# Reshaping a minibinder against Tumebacillus thioredoxin

Our target is thioredoxin from Tumebacillus: MKQATEQNFATLIEHGVVLADFHASWCPPCSNQLEVLTQIEQETADFLTLIRVDIDHCGQLVHKYGLLSVPTLLLFQEGRVVERIVGVQSKKVLLELITPYLL

And we start from this 89-residue minibinder: NNLTLEEAIRLIRRLFEKYLRRVRRARSEEEVEEVIAAHKRELRENGIRRTFIINYNRRFILLVRIRGRLIILQTINGEVHLEVRRVPP

This is the structural model for those sequences.
Amino acid sequence: MKQATEQNFATLIEHGVVLADFHASWCPPCSNQLEVLTQIEQETADFLTLIRVDIDHCGQLVHKYGLLSVPTLLLFQEGRVVERIVGVQSKKVLLELITPYLL
Amino acid sequence: NNLTLEEAIRLIRRLFEKYLRRVRRARSEEEVEEVIAAHKRELRENGIRRTFIINYNRRFILLVRIRGRLIILQTINGEVHLEVRRVPP
């Protein structure tokens, strides 16, 4: 799963469907979410781009997107936020939210 | 690969229809997972490797990326619908 930086984030989300995982090393639930996202990436790699954003190194992105907590997922379609998903979510819930944007 | 794109699309549709017959008869979540795994294997055995199978809320969807196309097969009101889009590789 690719790590985003403040410098490359705009390019990574510009096209297609991109799921961005905003996380921190001090956030225990973030590892639970990563486990779910790893399974999703294995199944969807040709249809969905997954990226990680470490909020401790990406403060401009935290400010830009108004992030209040971690883990938070932002779903982008063609560079626009289309879903904001706060807290740990199951694989089933995430795939149900994402699938309409893949169609 | 010796199949034309049109031949590949017809094969993918046939394999999806076979999958539908099997998954609709499944009696447990475990059987559903086995049928999904078999469908993915059949696609791979026929050279169709870039696939995603989505099954939720009685919606059956197959996504395939092949030769700069996104092929979408899904059920709508019990009927199979096919869409093909041009996409970046």

Let's look at the site. The target offers a hydrophobic patch of Phe47, Leu95, Leu102 and Leu103, bordered by Thr44, Thr99 and the acidic Glu43, Asp46 and Glu96. The binder lays its strands across it, with Phe52 and Leu63 on the patch and Arg50 and Arg65 beside the target's Asp46.

Every structure and binding effect here is computed, not measured. Each round mutates the working design, our best so far, and only predicted improvements carry forward.

## Round 1: Leu70 to Lys, Gln74 to His

We try Leu70 to Lys with Gln74 to His, and predicted binding rises sharply.

Lysine keeps leucine's packing on the target's Phe47 and adds a hydrogen bond to the backbone of Leu102. A hydrocarbon stem with a polar tip plausibly suits this edge. Gln74 only grazed the target, and His74 makes no lasting contact.

Elsewhere, binder Glu29 gains a salt bridge to target Lys92, binder Ile54 shifts from target Thr99 to Leu95, and binder Ile61 loosens from target Leu103. We can't divide the credit, and both mutations stay.

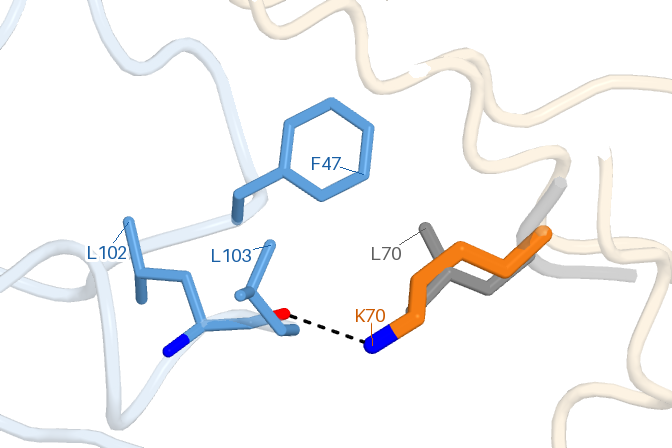
Leu70 to Lys beside target Phe47, Leu102 and Leu103, with the old side chain gray, the new one orange and the target's residues blue. Throughout, dashed lines are the polar contacts of just the one model drawn; the text goes by what most predictions agree on, which may be fewer bonds.

## Round 2: His39 to Phe, Ile61 to Val

Applied together, His39 to Phe and Ile61 to Val are predicted to benefit binding.

Position 39, in the binder's second helix, has no persistent target contact before or after. Valine, like isoleucine, merely brushes the target's Thr99 and Leu103. The contacts don't explain the gain, but both mutations join the working design.

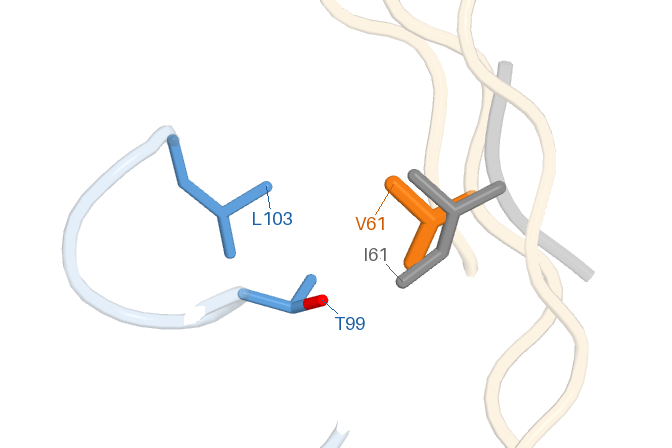
Ile61 to Val near target Thr99 and Leu103.

## Round 3: Glu29 to Tyr, Leu63 to Val

It would seem that Glu29 to Tyr with Leu63 to Val leaves predicted affinity much lower.

Uncharged tyrosine gives up the salt bridge to target Lys92. The shorter valine still reaches target Phe47 but misses Leu102, and neighbouring packing thins. Either loss could matter, and we keep neither mutation.

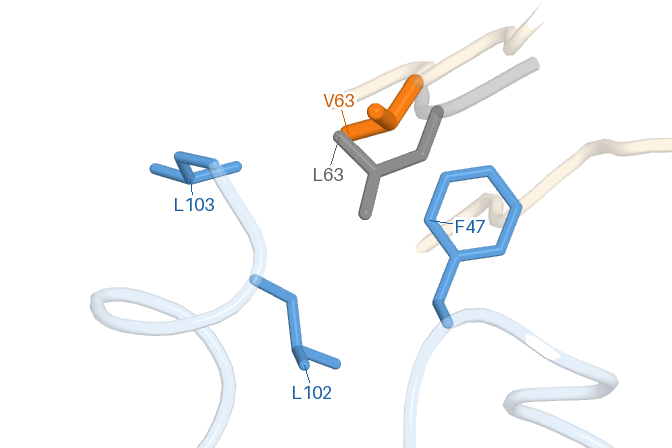
Leu63 to Val with target Phe47, Leu102 and Leu103.

## Round 4: Phe52 to Trp, Val61 to Leu

With Phe52 to Trp and Val61 to Leu, the binder is expected to rank far below the working design.

Yet tryptophan keeps phenylalanine's partners, adds target Leu48 and Ile98, and hydrogen-bonds to Thr99, while the new leucine rests against Thr99 and Leu103. Meanwhile, the binder's Arg65, Lys70 and Arg85 all lose interactions. Perhaps extra bulk in the middle unsettles the edges.

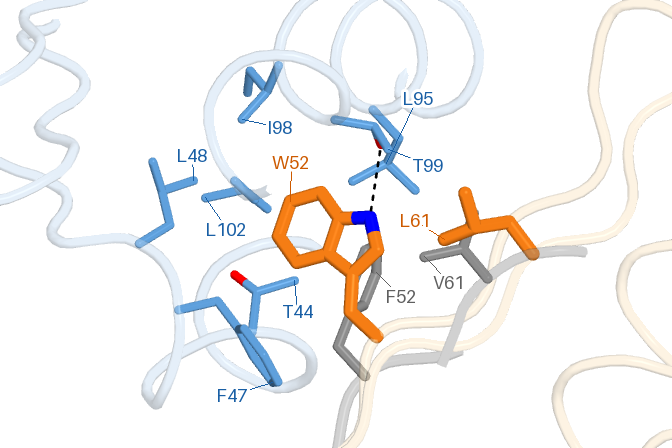
Phe52 to Trp and Val61 to Leu among target Phe47, Leu48, Leu95, Ile98 and Thr99.

## Round 5: Ile54 to Leu, Lys70 to Arg

Now we try Ile54 to Leu and Lys70 to Arg; modelled binding drops.

Arginine reproduces lysine's contacts, and leucine touches target Thr99 as well as Leu95. But the binder's Phe52 comes off target Leu102, so even conservative swaps may disturb a neighbour.

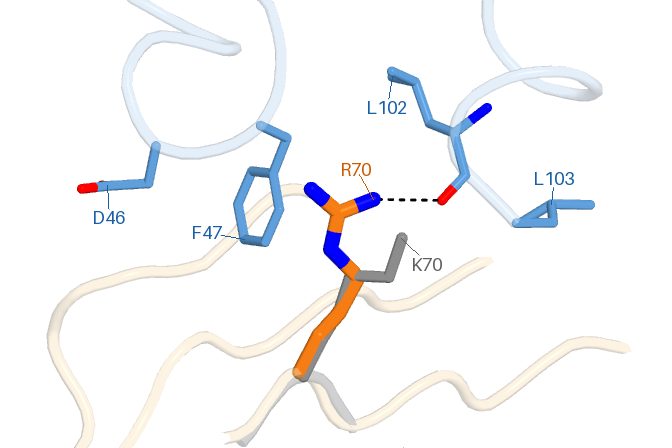
Lys70 to Arg near target Asp46, Phe47, Leu102 and Leu103.

## Round 6: Arg50 to Tyr, Ile72 to Leu

In this binder, Arg50 to Tyr plus Ile72 to Leu is predicted to be very detrimental to binding.

Arginine lay against the target's Asp46 and paired with its charge. Tyrosine does neither, and binder Arg65 lets go of that aspartate too. Position 72 still meets target Leu103, which makes the loss around Asp46 the likelier cause.

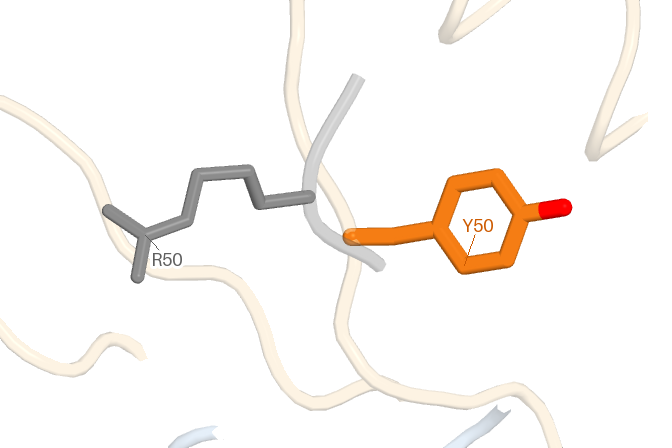
Arg50 to Tyr, with the old binder overlaid on the new pose and no target residue near enough to draw.

## Round 7: Val61 to Ile, Arg85 to Ala

Val61 to Ile with Arg85 to Ala appears to leave computed affinity lower.

Alanine cannot supply arginine's hydrogen bond to the backbone of target Leu103. Isoleucine, like valine, only skims the target, but it also undoes part of round 2, so either mutation may contribute.

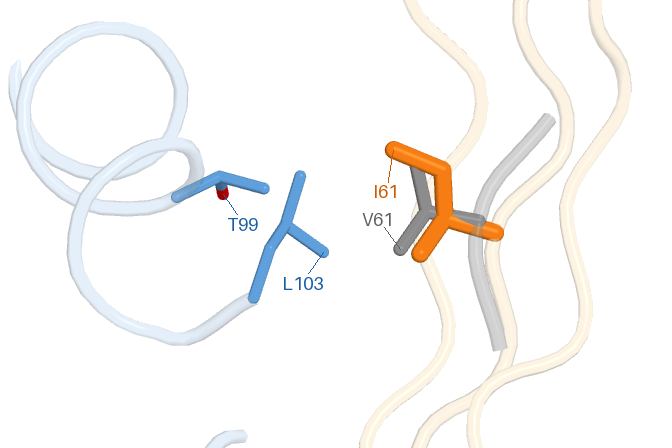
Val61 to Ile beside target Thr99 and Leu103.

## Round 8: Glu29 to Arg, Arg50 to Asp

Carrying Glu29 to Arg and Arg50 to Asp, the binder falls far behind the working design in predicted binding.

Both charges flip, and the salt bridges to target Lys92 and Asp46 vanish. The new aspartate does hydrogen-bond to the backbone of Asp46, but it puts negative charge beside negative charge, presumably at a cost.

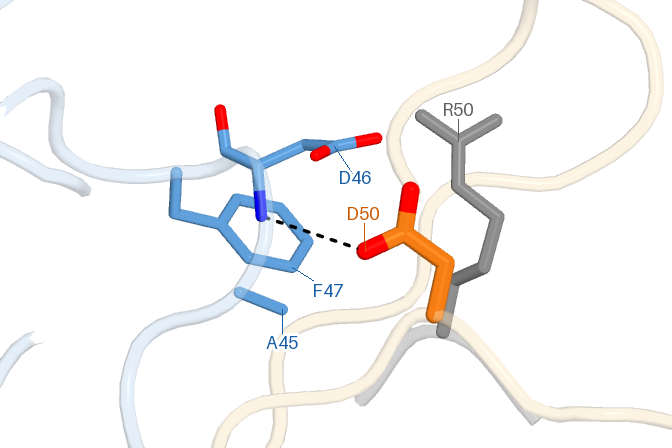
Arg50 to Asp with target Ala45, Asp46 and Phe47.

## Round 9: Phe52 to Trp, Tyr56 to His

We try Phe52 to Trp with Tyr56 to His, and binding falls steeply in the model.

Tryptophan extends to the target's Ile40, Glu43 and Leu48. Where tyrosine lay on target Glu96 and Thr99, histidine packs against Leu95 and Glu96 and hydrogen-bonds to Thr99 and the Leu95 backbone. These richer contacts don't account for the fall.

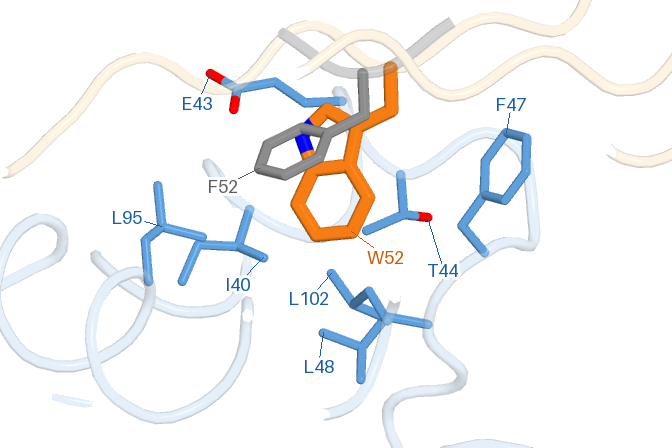
Phe52 to Trp among target Ile40, Glu43, Phe47, Leu48 and Leu95.

## Round 10: Tyr56 to His, Ile72 to Val

Together, Tyr56 to His and Ile72 to Val are predicted to hurt binding.

This time histidine keeps target Glu96 but loses Thr99, while valine holds on to Leu103. Both side chains shrink, so they may cover the surface less snugly.

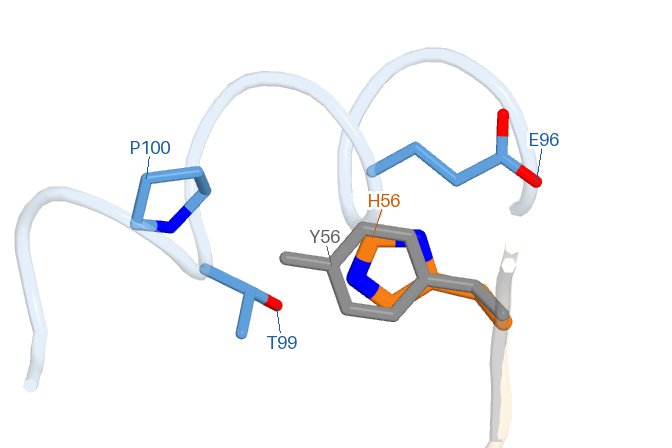
Tyr56 to His near target Glu96, Thr99 and Pro100.

## Round 11: Arg50 to Asn, Leu63 to Tyr

Arg50 to Asn with Leu63 to Tyr would seem to leave expected affinity far lower.

The binder can't be placed reliably, so we have no new contacts to read. My inference is that losing the charge facing target Asp46, crowding Phe47 and Leu102 with a ring, or both, spoils the fit.

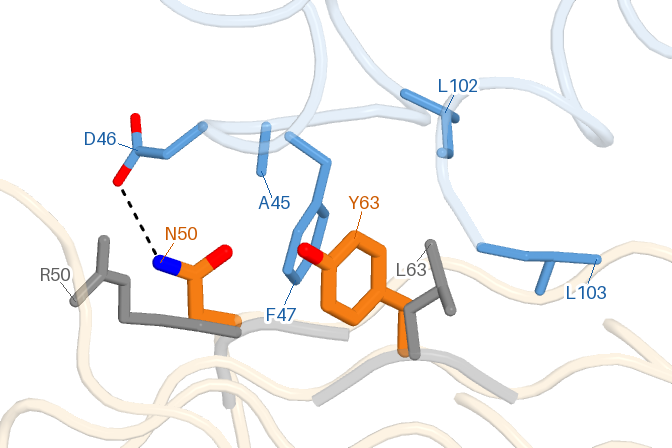
Leu63 to Tyr and Arg50 to Asn with target Asp46, Phe47 and Leu102.

## Round 12: Arg50 to Leu, Ile54 to Arg

With Arg50 to Leu and Ile54 to Arg, the prediction puts this binder far beneath the working design.

Leucine scarcely reaches target Asp46 and cannot form a salt bridge. The new arginine keeps isoleucine's contact with target Leu95, but brings charge to a greasy spot. Both look like poor chemical matches.

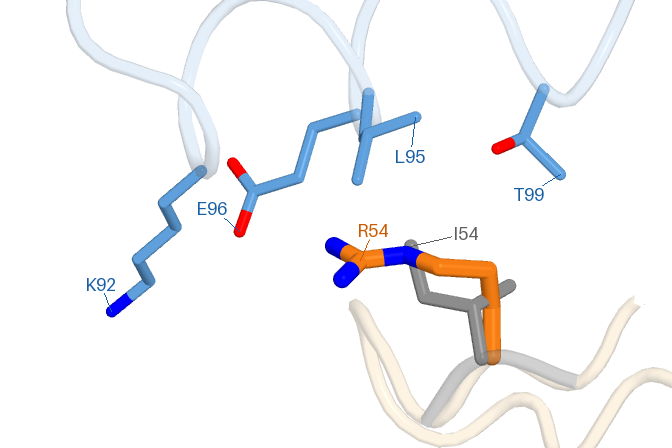
Ile54 to Arg near target Lys92, Leu95, Glu96 and Thr99.

## Round 13: Val61 to Phe, Leu63 to Met

Next we try Val61 to Phe and Leu63 to Met; computed binding drops a long way.

Both new side chains settle against target Leu103, and methionine retains Phe47 and Leu102. However, the binder's Arg50 and Arg65 stop packing against target Asp46. Added bulk may again be trading one region's fit for another's.

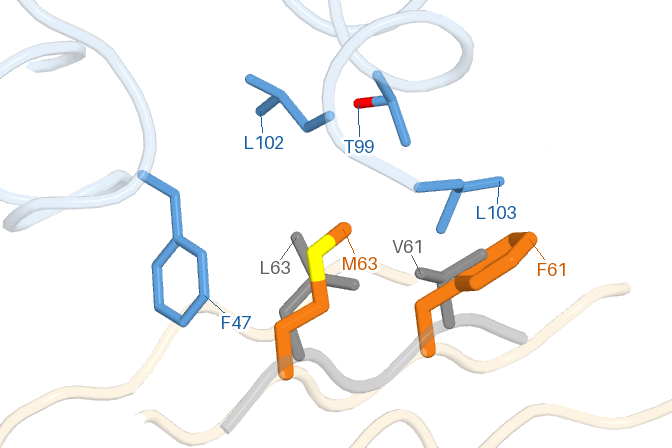
Leu63 to Met and Val61 to Phe with target Phe47, Thr99, Leu102 and Leu103.

## Round 14: Phe52 to Ile, Leu63 to Ala

Applied here, Phe52 to Ile and Leu63 to Ala are predicted to damage binding severely.

The original residues both covered target Phe47 and Leu102. Shrinking them probably hollows out the hydrophobic centre, though the resulting pose is too uncertain to tell.

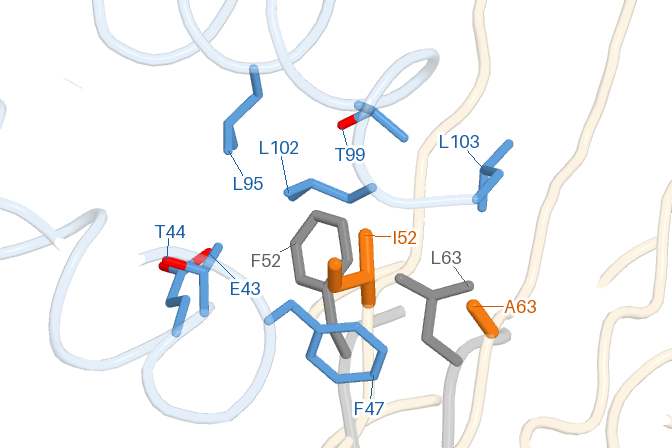
Phe52 to Ile and Leu63 to Ala with target Thr44, Phe47, Leu95 and Leu102.

## Round 15: Phe52 to Leu, Ile54 to Gln

It looks as though Phe52 to Leu with Ile54 to Gln lowers modelled affinity.

Leucine keeps target Thr44 and Phe47 but misses Leu95 and Leu102, apparently too small to span the patch. Glutamine still meets Leu95, though with a more polar side chain.

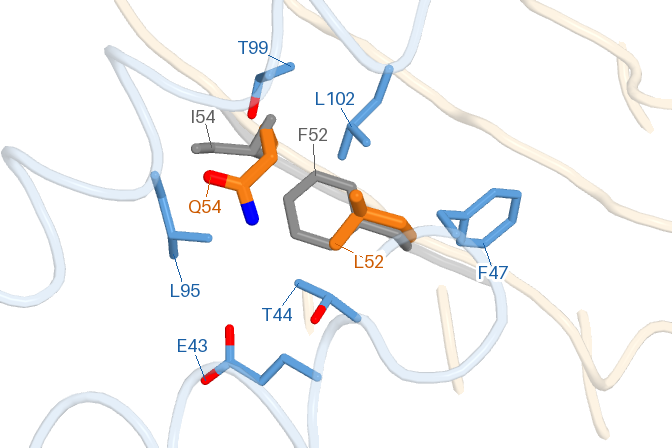
Phe52 to Leu and Ile54 to Gln near target Thr44, Phe47, Leu95 and Leu102.

## Round 16: Glu29 to Pro, Arg65 to Tyr

Given Glu29 to Pro and Arg65 to Tyr, the binder is expected to rank below the working design.

Proline forfeits the salt bridge to target Lys92. Tyrosine preserves arginine's packing against target Asp46 and Phe47, but not its backbone hydrogen bond. Packing alone seems not to replace these polar links.

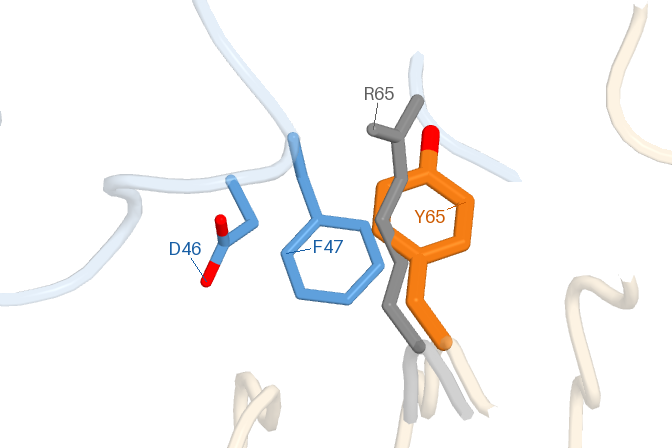
Arg65 to Tyr beside target Asp46 and Phe47.

## Round 17: Phe52 to Leu, His74 to Leu

We try Phe52 to Leu with His74 to Leu, and predicted binding plunges.

Leu52 again misses target Leu95 and Leu102, and now binder Ile54 also leaves Leu95 for Thr99. Position 74 only grazes target Leu103 either way, so uncovering Leu95 is a plausible cause.

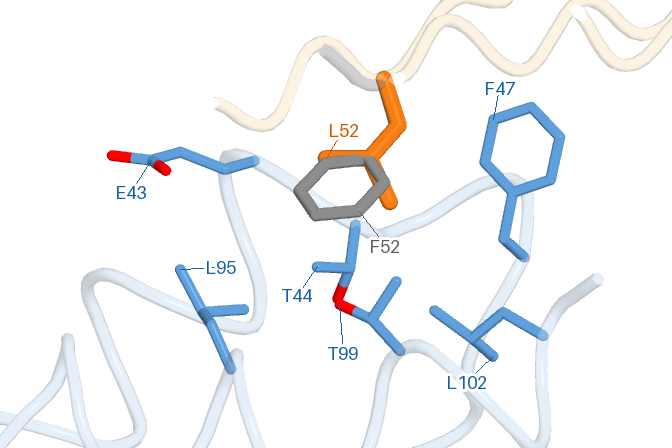
Phe52 to Leu with target Thr44, Phe47, Leu95 and Leu102.

## What this target wants

Our best design comes from round 2, and carries Leu70 to Lys, Gln74 to His, His39 to Phe and Ile61 to Val: NNLTLEEAIRLIRRLFEKYLRRVRRARSEEEVEEVIAAFKRELRENGIRRTFIINYNRRFVLLVRIRGRKIILHTINGEVHLEVRRVPP

It is predicted to bind far better than the start, with a confidently modelled interface.

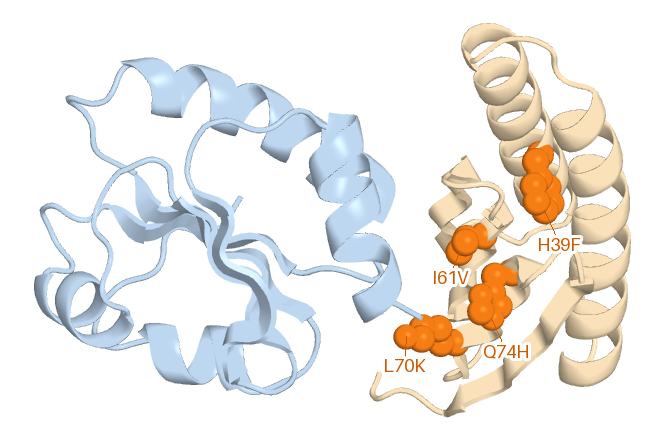
The final complex, target pale blue and binder pale orange, with side chains that differ from the start as orange spheres.

So what do we take home? The mutations came in pairs, so each preference is an inference. At the centre, the predictions favor closely fitted hydrophobic side chains: binder Phe52 spanning target Thr44, Phe47, Leu95 and Leu102, and binder Leu63 covering Phe47 and Leu102. The binder's Ile54, Tyr56 and Ile72 extend that packing, and position 61 stays small.

Around the rim, they favor complementary charges, with binder Arg50 facing target Asp46 and binder Glu29 facing target Lys92. They also favor long hydrogen-bond donors, with binder Arg65, Lys70 and Arg85 reaching the target backbone at Asp46, Leu102 and Leu103 respectively.

They argue against removing or reversing those charges, and against enlarging or shrinking the central side chains, even when a larger one touches more of the target.